Substitutions in a nanobody designed against a Micrococcales cupin protein

The target is an (S)-ureidoglycine aminohydrolase cupin domain-containing protein from Micrococcales, possibly one domain of it: MSAGGESAADEAAAVTGAGGVTGMQPGSVVHARGASLSHEPVEGWQKVSGEPTTAAHELGAFAGTEFGLWEMSAGSMLDVEADEVFLVIGGTATVEFLEPELPSIDLEPGSIVRLGEGMRTRWTVTGAPLRKLYVVEGGE

Starting nanobody, numbered sequentially along its chain: QVQLQESGGGLVQAGGSLRLSCAASGSTGSIKWMTWYRQAPGKQREWVATMVIIGRTYYASSVEGRFTLSRDNAKNTVYLQMNSLKPEDTAVYYCNLREKYTQYWGQGTQVTVSS

Structure prediction before any mutation:
Amino acid sequence: MSAGGESAADEAAAVTGAGGVTGMQPGSVVHARGASLSHEPVEGWQKVSGEPTTAAHELGAFAGTEFGLWEMSAGSMLDVEADEVFLVIGGTATVEFLEPELPSIDLEPGSIVRLGEGMRTRWTVTGAPLRKLYVVEGGE
Amino acid sequence: QVQLQESGGGLVQAGGSLRLSCAASGSTGSIKWMTWYRQAPGKQREWVATMVIIGRTYYASSVEGRFTLSRDNAKNTVYLQMNSLKPEDTAVYYCNLREKYTQYWGQGTQVTVSS
């Protein structure tokens, strides 16, 4: 078993499909807290402080939605939001709403949040990493 | 499901101008921002400019004042107007479209600035 800060067993939880089908199938399970995610640095316009990175991993689609995992490392970044609901699985952060201007919110595991399309936000992760399950309107 | 086509690259003298286009097709209604990157031979890819769909633009310090983003929503196209070009701007320029959780890349267009 390898141990580079995350286990190979967590990566093995990834969903597999048969010929042309991707994403989670009925009856499958992903253990979200332990799943390994591949991070990339935030884009230049996004960086506010620190060296935050993010990861996104689509898990599947259902009833006209897409769902998956997202994660952000320590730091602060700007973002533009999708129309979505998310559930925080781990970590702590603050989200400031810049446009439209709304009171900021503090996130902890178990937080359920509703975001509107095009909201401008600033995320600050203090209890890294912040991991969430997101649900958005599906693409095609 | 989103595809990008860059165009407008070419050879230009220092001090000249070029206009790059990034045309998007497919399901583009959820795109949040478009970014131009560039990569010169032997160098890491670097950020050039981003247009956030709500209208804000951001530029790397090396291009600010010389490059300008604009868009034509009816054509799903973002333009990068590059003025006062320098040999240092020589690179392959890539368009990147970002939804919240996914991104799409074009194939790149070559810009060569001769001194």
């Amino acid at each position: 078993m390898s141990a580079g800060g995350e286990s190979a067993a967590d990566e093995a939880a990834a969903v597999t499909g048969a010929g042309g089908v991707t994403g989670m199938q009925p009856g499958s399970v992903v253990h979200a807290r332990g799943a390994s995610l591949s991070h990339e640095p935030v884009e230049g316009w996004q960086k506010v402080s620190g060296e935050p990175t993010t990861a996104a991993h689509e898990l599947g689609a259902f009833a006209g939605t897409e769902f998956g995992l997202w994660e952000m490392s320590a730091g602060s970044m700007l973002d533009v939001e999708a129309d979505e609901v998310f559930l925080v699985i781990g970590g702590t952060a603050t989200v400031e709403f810049l446009e439209p201007e709304l009171p900021s919110i503090d996130l902890e595991p178990g937080s359920i949040v509703r975001l509107g399309e095009g909201m401008r936000t600033r995320w600050t992760v203090t209890g890294a990493p912040l991991r969430k399950l997101y649900v958005v309107e599906g693409g095609e | 499901q989103v595809q990008l086509q860059e165009s407008g690259g070419g050879l230009v003298q220092a001090g000249g101008s070029l206009r790059l286009s990034c045309a998007a097709s497919g399901s583009t209604g959820s795109i949040k921002w478009m970014t131009w990157y560039r990569q010169a031979p032997g160098k890491q890819r670097e950020w050039v400019a981003t247009m956030v769909i709500i209208g804000r633009t951001y530029y790397a310090s090396s291009v600010e004042g010389r490059f300008t983003l604009s868009r034509d929503n009816a054509k799903n196209t973002v333009y990068l107007q590059m003025n006062s070009l320098k040999p240092e701007d020589t690179a392959v320029y890539y368009c990147n479209l970002r939804e919240k959780y996914t991104q799409y890349w074009g194939q790149g267009t070559q810009v060569t600035v001769s001194s």

All structures and binding effects described here were computed, and none was measured.

The first step changed the binder's tyrosine 101, in CDR3, to histidine, and the design ranked worse than the starting baseline. Tyr101 had rested against the target's Trp70, Tyr134 and Val136 and hydrogen-bonded to Glu84 and Lys132. The histidine variant could not be placed reliably, but its shorter side chain probably could not span this site in the same way.

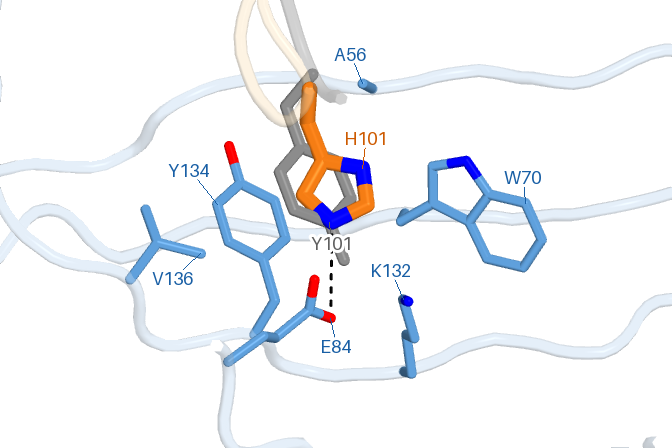
Tyrosine 101 to histidine, with the old side chain in gray, the new one in orange, and target residues including Trp70, Glu84 and Lys132 in blue. Only one of the repeated predictions is pictured each time, with dashes for its possible hydrogen bonds; only those that persist from model to model count as bonds in the text.

Next, serine 27 in CDR1 became lysine, and the predicted effect was neutral. The serine had only grazed the target's Glu140, whereas the lysine lay against Gly139 and Glu140. These residues end the target chain, where contact may be worth little. The starting design remained the baseline.

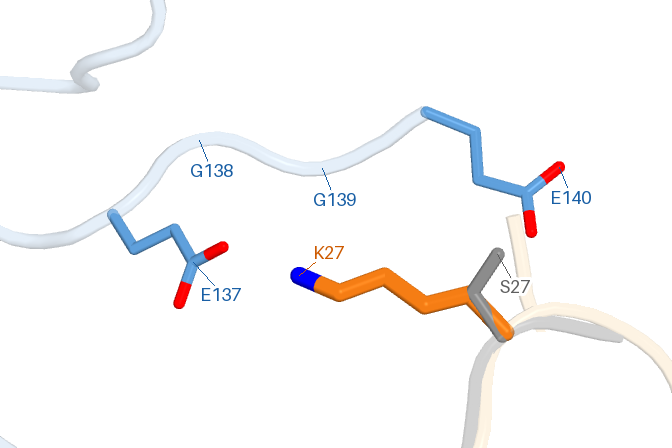
Serine 27 to lysine, beside target residues Glu137 to Glu140.

Changing tyrosine 101 to phenylalanine gave a far poorer predicted binder. Phenylalanine keeps the ring but lacks the hydroxyl that bonded to the target's Glu84 and Lys132. That pointed to the hydroxyl as important, although no dependable pose emerged to show it directly.

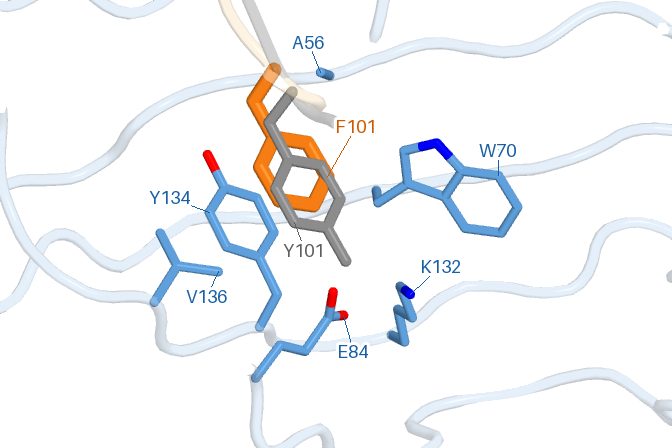
Tyrosine 101 to phenylalanine, with the target's Trp70, Glu84, Lys132 and Tyr134.

The fourth step combined serine 30 to arginine in CDR1 with tyrosine 58 to tryptophan in CDR2, and the design ranked about level with the baseline. Ser30 had just brushed the target's Glu117, while Arg30 formed a salt bridge with Glu137 and a hydrogen bond to the Gly138 backbone. Trp58 leaned on the target's Trp45, as the tyrosine had, and the binder's Arg56 stopped packing against Arg120. With no net gain, neither substitution was kept.

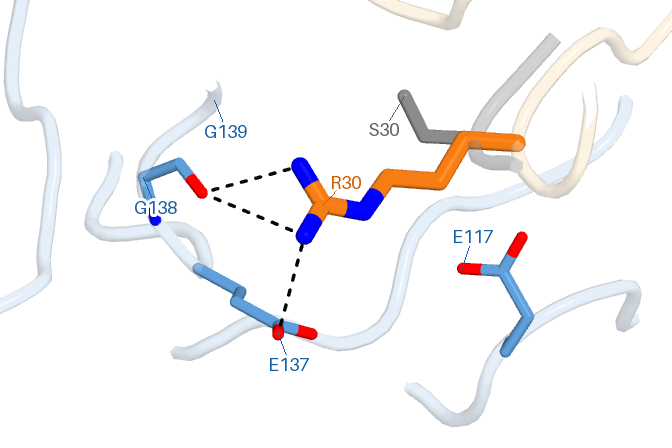
Serine 30 to arginine, with the target's Glu117, Glu137, Gly138 and Gly139.

When tryptophan 33 in CDR1 was changed to arginine, the modelled interface improved greatly. The tryptophan had hydrogen-bonded to the target's Glu43 and lain against Trp45, Gln46 and Val80. Arginine traded that packing for salt bridges to Glu43, in a loop, and Asp79, in a strand. A long, positive side chain seems well suited to linking these carboxylates. The pose also shifted: the binder's Thr50 gained a hydrogen bond to Glu43 and Arg56 paired with Glu99, while Arg98 gave up its bridge to Glu43. This design became the baseline.

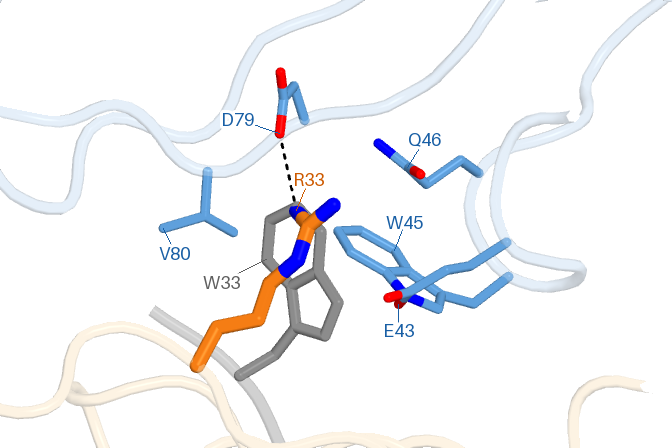
Tryptophan 33 to arginine, with the target's Glu43, Trp45, Gln46, Asp79 and Val80.

From there, arginine 33 to tyrosine made the design much less likely to bind, by the model. Tyrosine sat against the target's Glu43 and Trp45 but could replace neither salt bridge. The pose moved and the binder's Arg98 paired with Glu43 again, which apparently did not make up for the charge lost at position 33.

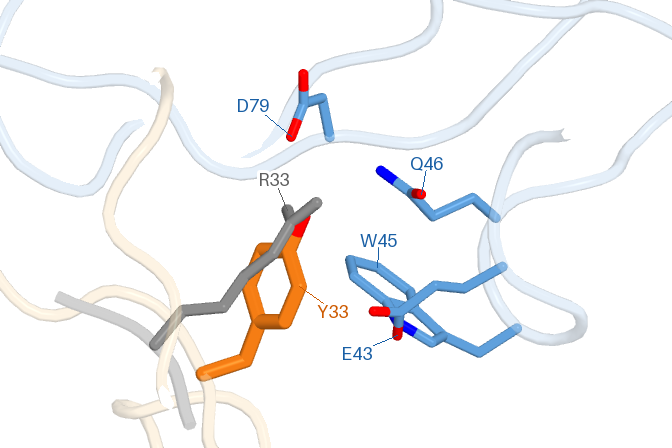
Arginine 33 to tyrosine, with the target's Glu43, Trp45, Gln46 and Asp79.

Tyrosine 101 to isoleucine ranked far worse than the Arg33 baseline. The tyrosine still occupied its site, now touching the target's Ala56 as well, and the isoleucine variant found no reliable placement. Isoleucine has neither a ring nor a polar tip, so hydrophobic character alone seemed insufficient here.

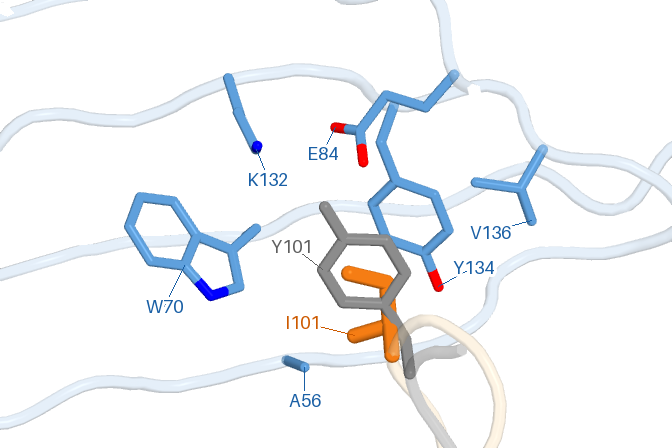
Tyrosine 101 to isoleucine, with the target's Ala56, Trp70, Glu84 and Lys132.

Tyrosine 101 to phenylalanine was then tried with Arg33 present, and the predicted effect was strongly negative. This time there was a pose to inspect. The ring touched the same target residues as tyrosine, including Trp70, Tyr134 and Val136, but the hydrogen bonds to Glu84 and Lys132 were gone. That made a good case for the hydroxyl, since a ring without it probably shields those charged groups from water while offering them no partner.

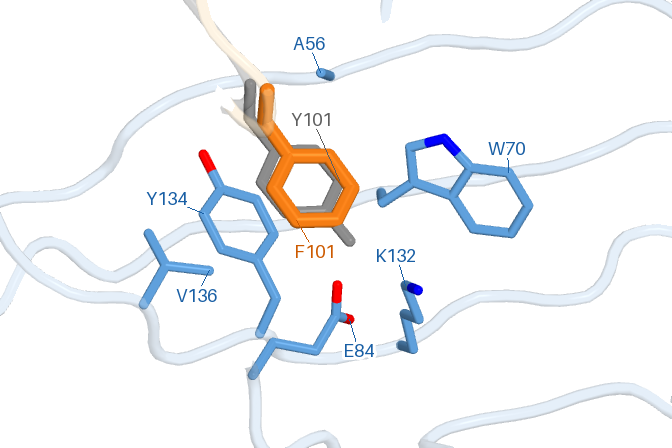
Tyrosine 101 to phenylalanine, with the target's Trp70, Glu84, Lys132, Tyr134 and Val136.

With tyrosine 104 to serine, at the end of CDR3, the modelled interface deteriorated sharply. Neither side chain had lasting contact with the target. Elsewhere, the binder's Thr50 and Gln103 lost hydrogen bonds to Glu43 and Glu40, respectively, and Lys100 left Glu137, though Arg98 regained Glu43. Tyr104 may support the shape of CDR3, and it stayed in the baseline.

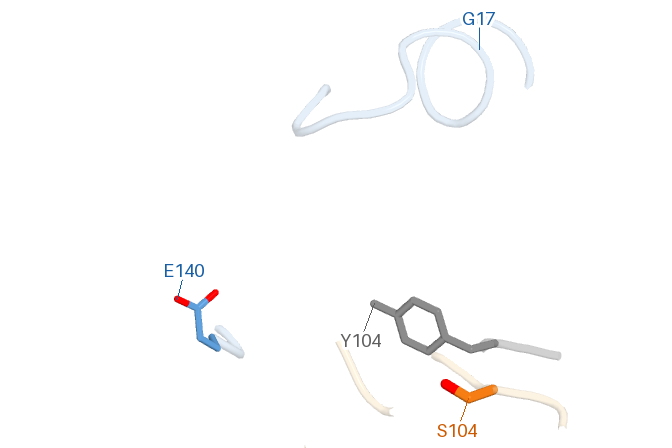
Tyrosine 104 to serine, with the target's Gly17 and Glu140.

The tenth step paired lysine 32 to arginine in CDR1 with isoleucine 53 to leucine in CDR2, giving a better predicted binder. Arg32 preserved the lysine's salt bridge to the target's Glu117, and Leu53, like the isoleucine, only skimmed that residue. The binder's Lys100 lost its contact with Glu137. These contacts did not explain the gain or assign it to either substitution, and both entered the baseline.

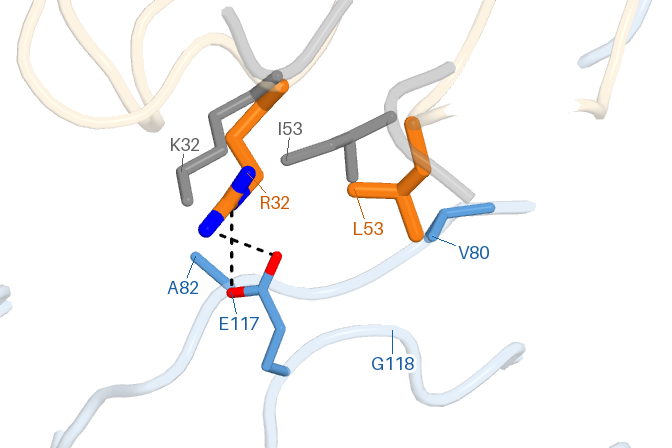
Lysine 32 to arginine and isoleucine 53 to leucine, with the target's Val80, Ala82, Glu117 and Gly118.

Valine 52 to alanine, in CDR2, ranked worse and was dropped. The valine had nestled against the target's Trp45 and Val80, and alanine held on to neither. Although the binder's Leu53 settled closer to Glu117, the smaller side chain probably left this hydrophobic patch underfilled.

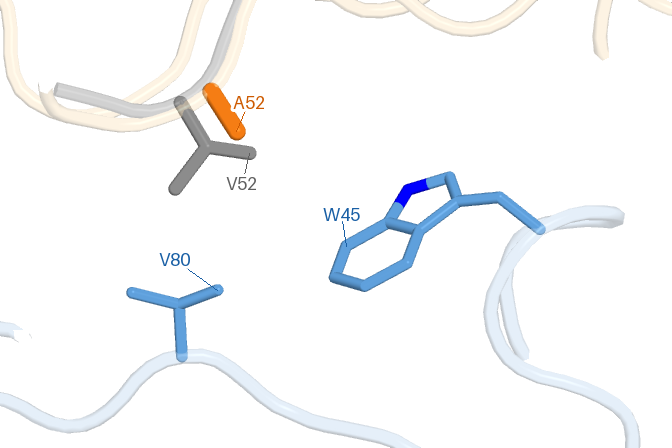
Valine 52 to alanine, with the target's Trp45 and Val80.

Isoleucine 54 to asparagine, also in CDR2, made the design more likely to bind, by the model. Neither residue touched the target consistently, but the neighboring Leu53 now packed against the target's Glu117. A polar residue may suit this position in the loop better, although the contacts left the reason uncertain. Asn54 was carried into the baseline.

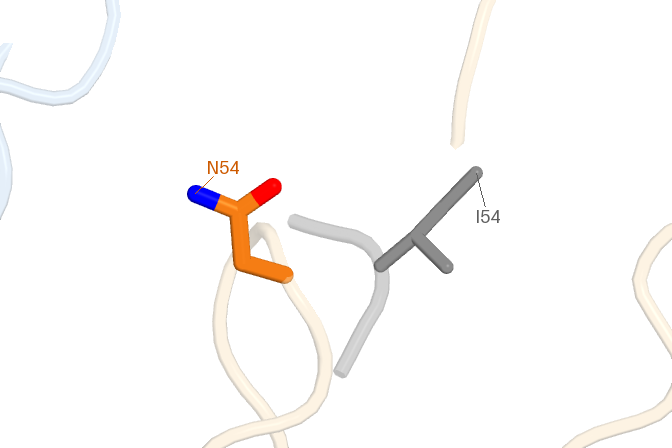
Isoleucine 54 to asparagine, with no target residue near enough to be drawn.

Lysine 100 to methionine and tyrosine 101 to threonine were made together in CDR3, and the modelled interface deteriorated badly. Lys100 had lain against the target's Ala82 and Val136. In a shifted pose, Met100 met Ala56, His57 and Glu58 instead, and Thr101 reached only Ala55 and Ala56, leaving the Glu84 and Lys132 site. The binder's Arg32 also lost Glu117, and Thr35 lost Glu43. Removing the tyrosine might account for all this, so the role of Lys100 stayed unresolved.

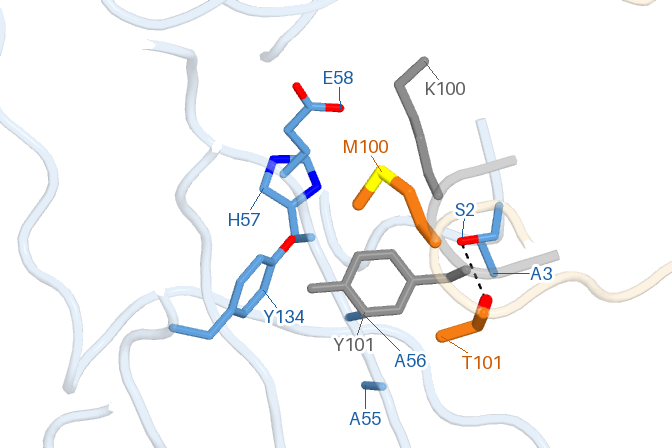
Tyrosine 101 to threonine and lysine 100 to methionine, with the old binder overlaid on the new pose near the target's Ala55 to Glu58 and Tyr134.

Arginine 32 to glycine in CDR1, together with arginine 56 to tyrosine in CDR2, ranked far below the baseline. By this stage Arg32 bridged to the target's Glu117, touched Ala82 and hydrogen-bonded to the Glu81 backbone, and glycine kept none of this. Tyr56 removed a positive charge close to the target's Arg120, packed against that residue and hydrogen-bonded to Glu99. The binder's Asn54 gained a bond to the Gly118 backbone, but Thr35, Tyr37 and Trp47 lost contacts with Glu43. Losing Arg32 looked the likelier cause, though the two substitutions were not tested separately.

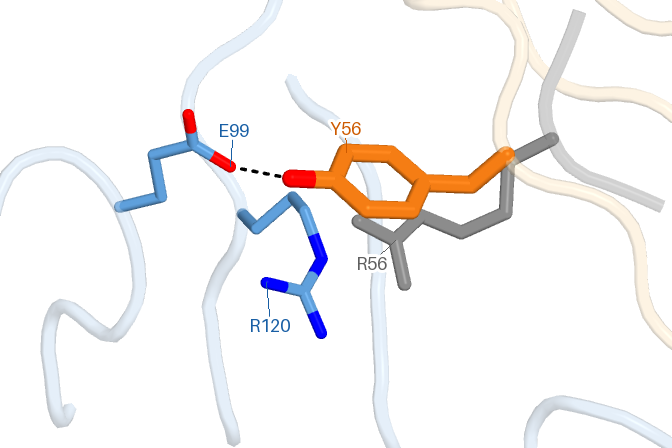
Arginine 56 to tyrosine, with the target's Glu99 and Arg120.

Changing arginine 33 back to tryptophan had a negative predicted effect. Tryptophan recovered its hydrogen bond to the target's Glu43 and its packing on Trp45 and Gln46, at the cost of both salt bridges. The pose shifted, with the binder's Arg32 moving from Glu117 to Asp79 and Ser30 taking up Glu117. That rearrangement suggested that Asp79 favors a positive partner, and Arg33 was retained.

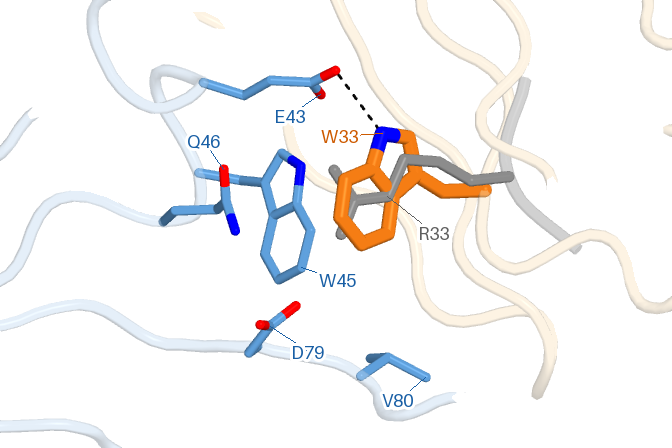
Arginine 33 to tryptophan, with the target's Glu43, Trp45, Gln46, Asp79 and Val80.

Returning leucine 53 to isoleucine left the ranking essentially unchanged, so the baseline kept leucine. Both isomers rested against the target's Glu117. Their equivalence suggested that Arg32 had supplied the gain in the tenth step, although Asn54 had been added in between.

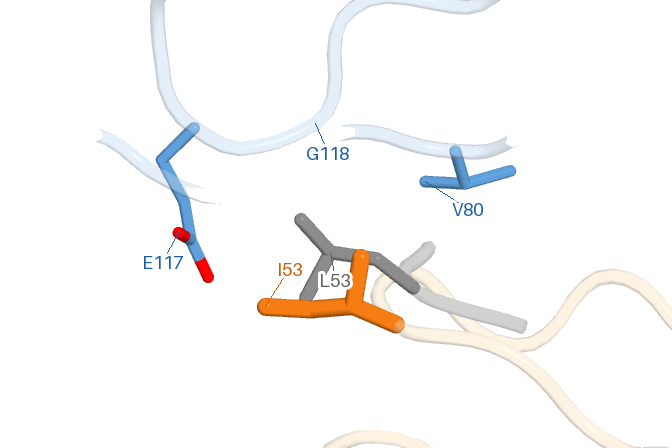
Leucine 53 to isoleucine, with the target's Val80, Glu117 and Gly118.

Arginine 33 to histidine, combined with threonine 50 to phenylalanine in CDR2, produced a much poorer predicted binder. No trustworthy pose was found. Histidine is shorter than arginine and mostly neutral, so it was unlikely to bridge the target's Glu43 and Asp79. Phenylalanine is bulky and could not reproduce the hydrogen bonds from Thr50 to Glu43 and Trp45. Either substitution could have been responsible.

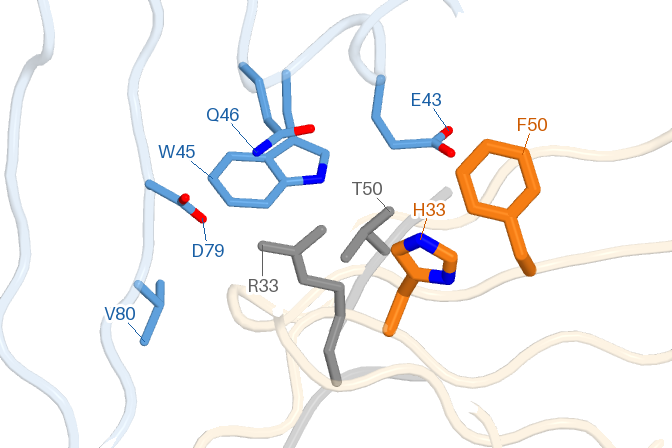
Arginine 33 to histidine and threonine 50 to phenylalanine, with the target's Glu43, Trp45, Gln46, Asp79 and Val80.

The best design overall was the baseline from the twelfth step, carrying lysine 32 to arginine, tryptophan 33 to arginine, isoleucine 53 to leucine and isoleucine 54 to asparagine. It ranked far better than the start, and its interface was predicted with confidence.

Final sequence: QVQLQESGGGLVQAGGSLRLSCAASGSTGSIRRMTWYRQAPGKQREWVATMVLNGRTYYASSVEGRFTLSRDNAKNTVYLQMNSLKPEDTAVYYCNLREKYTQYWGQGTQVTVSS

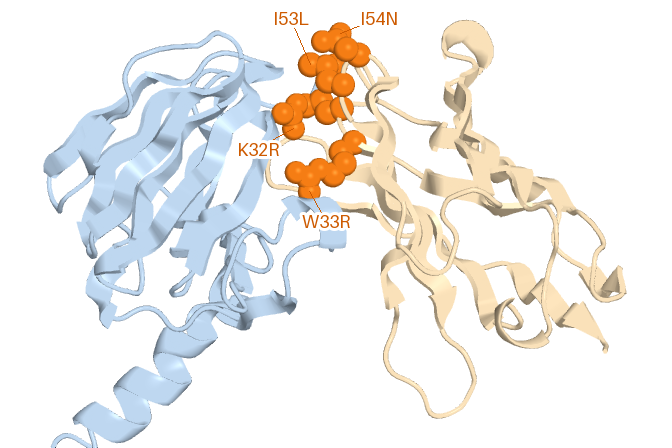
The whole final complex, with the target in pale blue, the binder in pale orange, and the side chains that differ from the start as orange spheres.

The predictions favor a binder that meets this acidic target with well-placed positive charges and hydrogen bonds. Arginine at binder position 33 links the target's Glu43 and Asp79, and arginine at 32 reaches Glu117. Tyrosine at 101 supplies both a ring for the site lined by Trp70, Tyr134 and Val136 and a hydroxyl for Glu84 and Lys132. Valine at 52 provides hydrophobic bulk against Trp45 and Val80. Around these, the binder's Thr35, Tyr37 and Thr50 hydrogen-bond to Glu43, Trp47 and Tyr58 rest on Trp45, and Arg98 and Gln103 engage Glu40, though these supporting residues were not tested singly. Away from direct contact, the predictions prefer asparagine to isoleucine at 54 and tyrosine to serine at 104, while position 53 accepts leucine or isoleucine.

They argue against replacing Tyr101, even with phenylalanine, putting an aromatic residue at 33, shrinking Val52 or stripping the side chain from position 32. Positive charge appears to help only in the right place, since designs that added it near the target's C-terminus made new contacts with no predicted gain.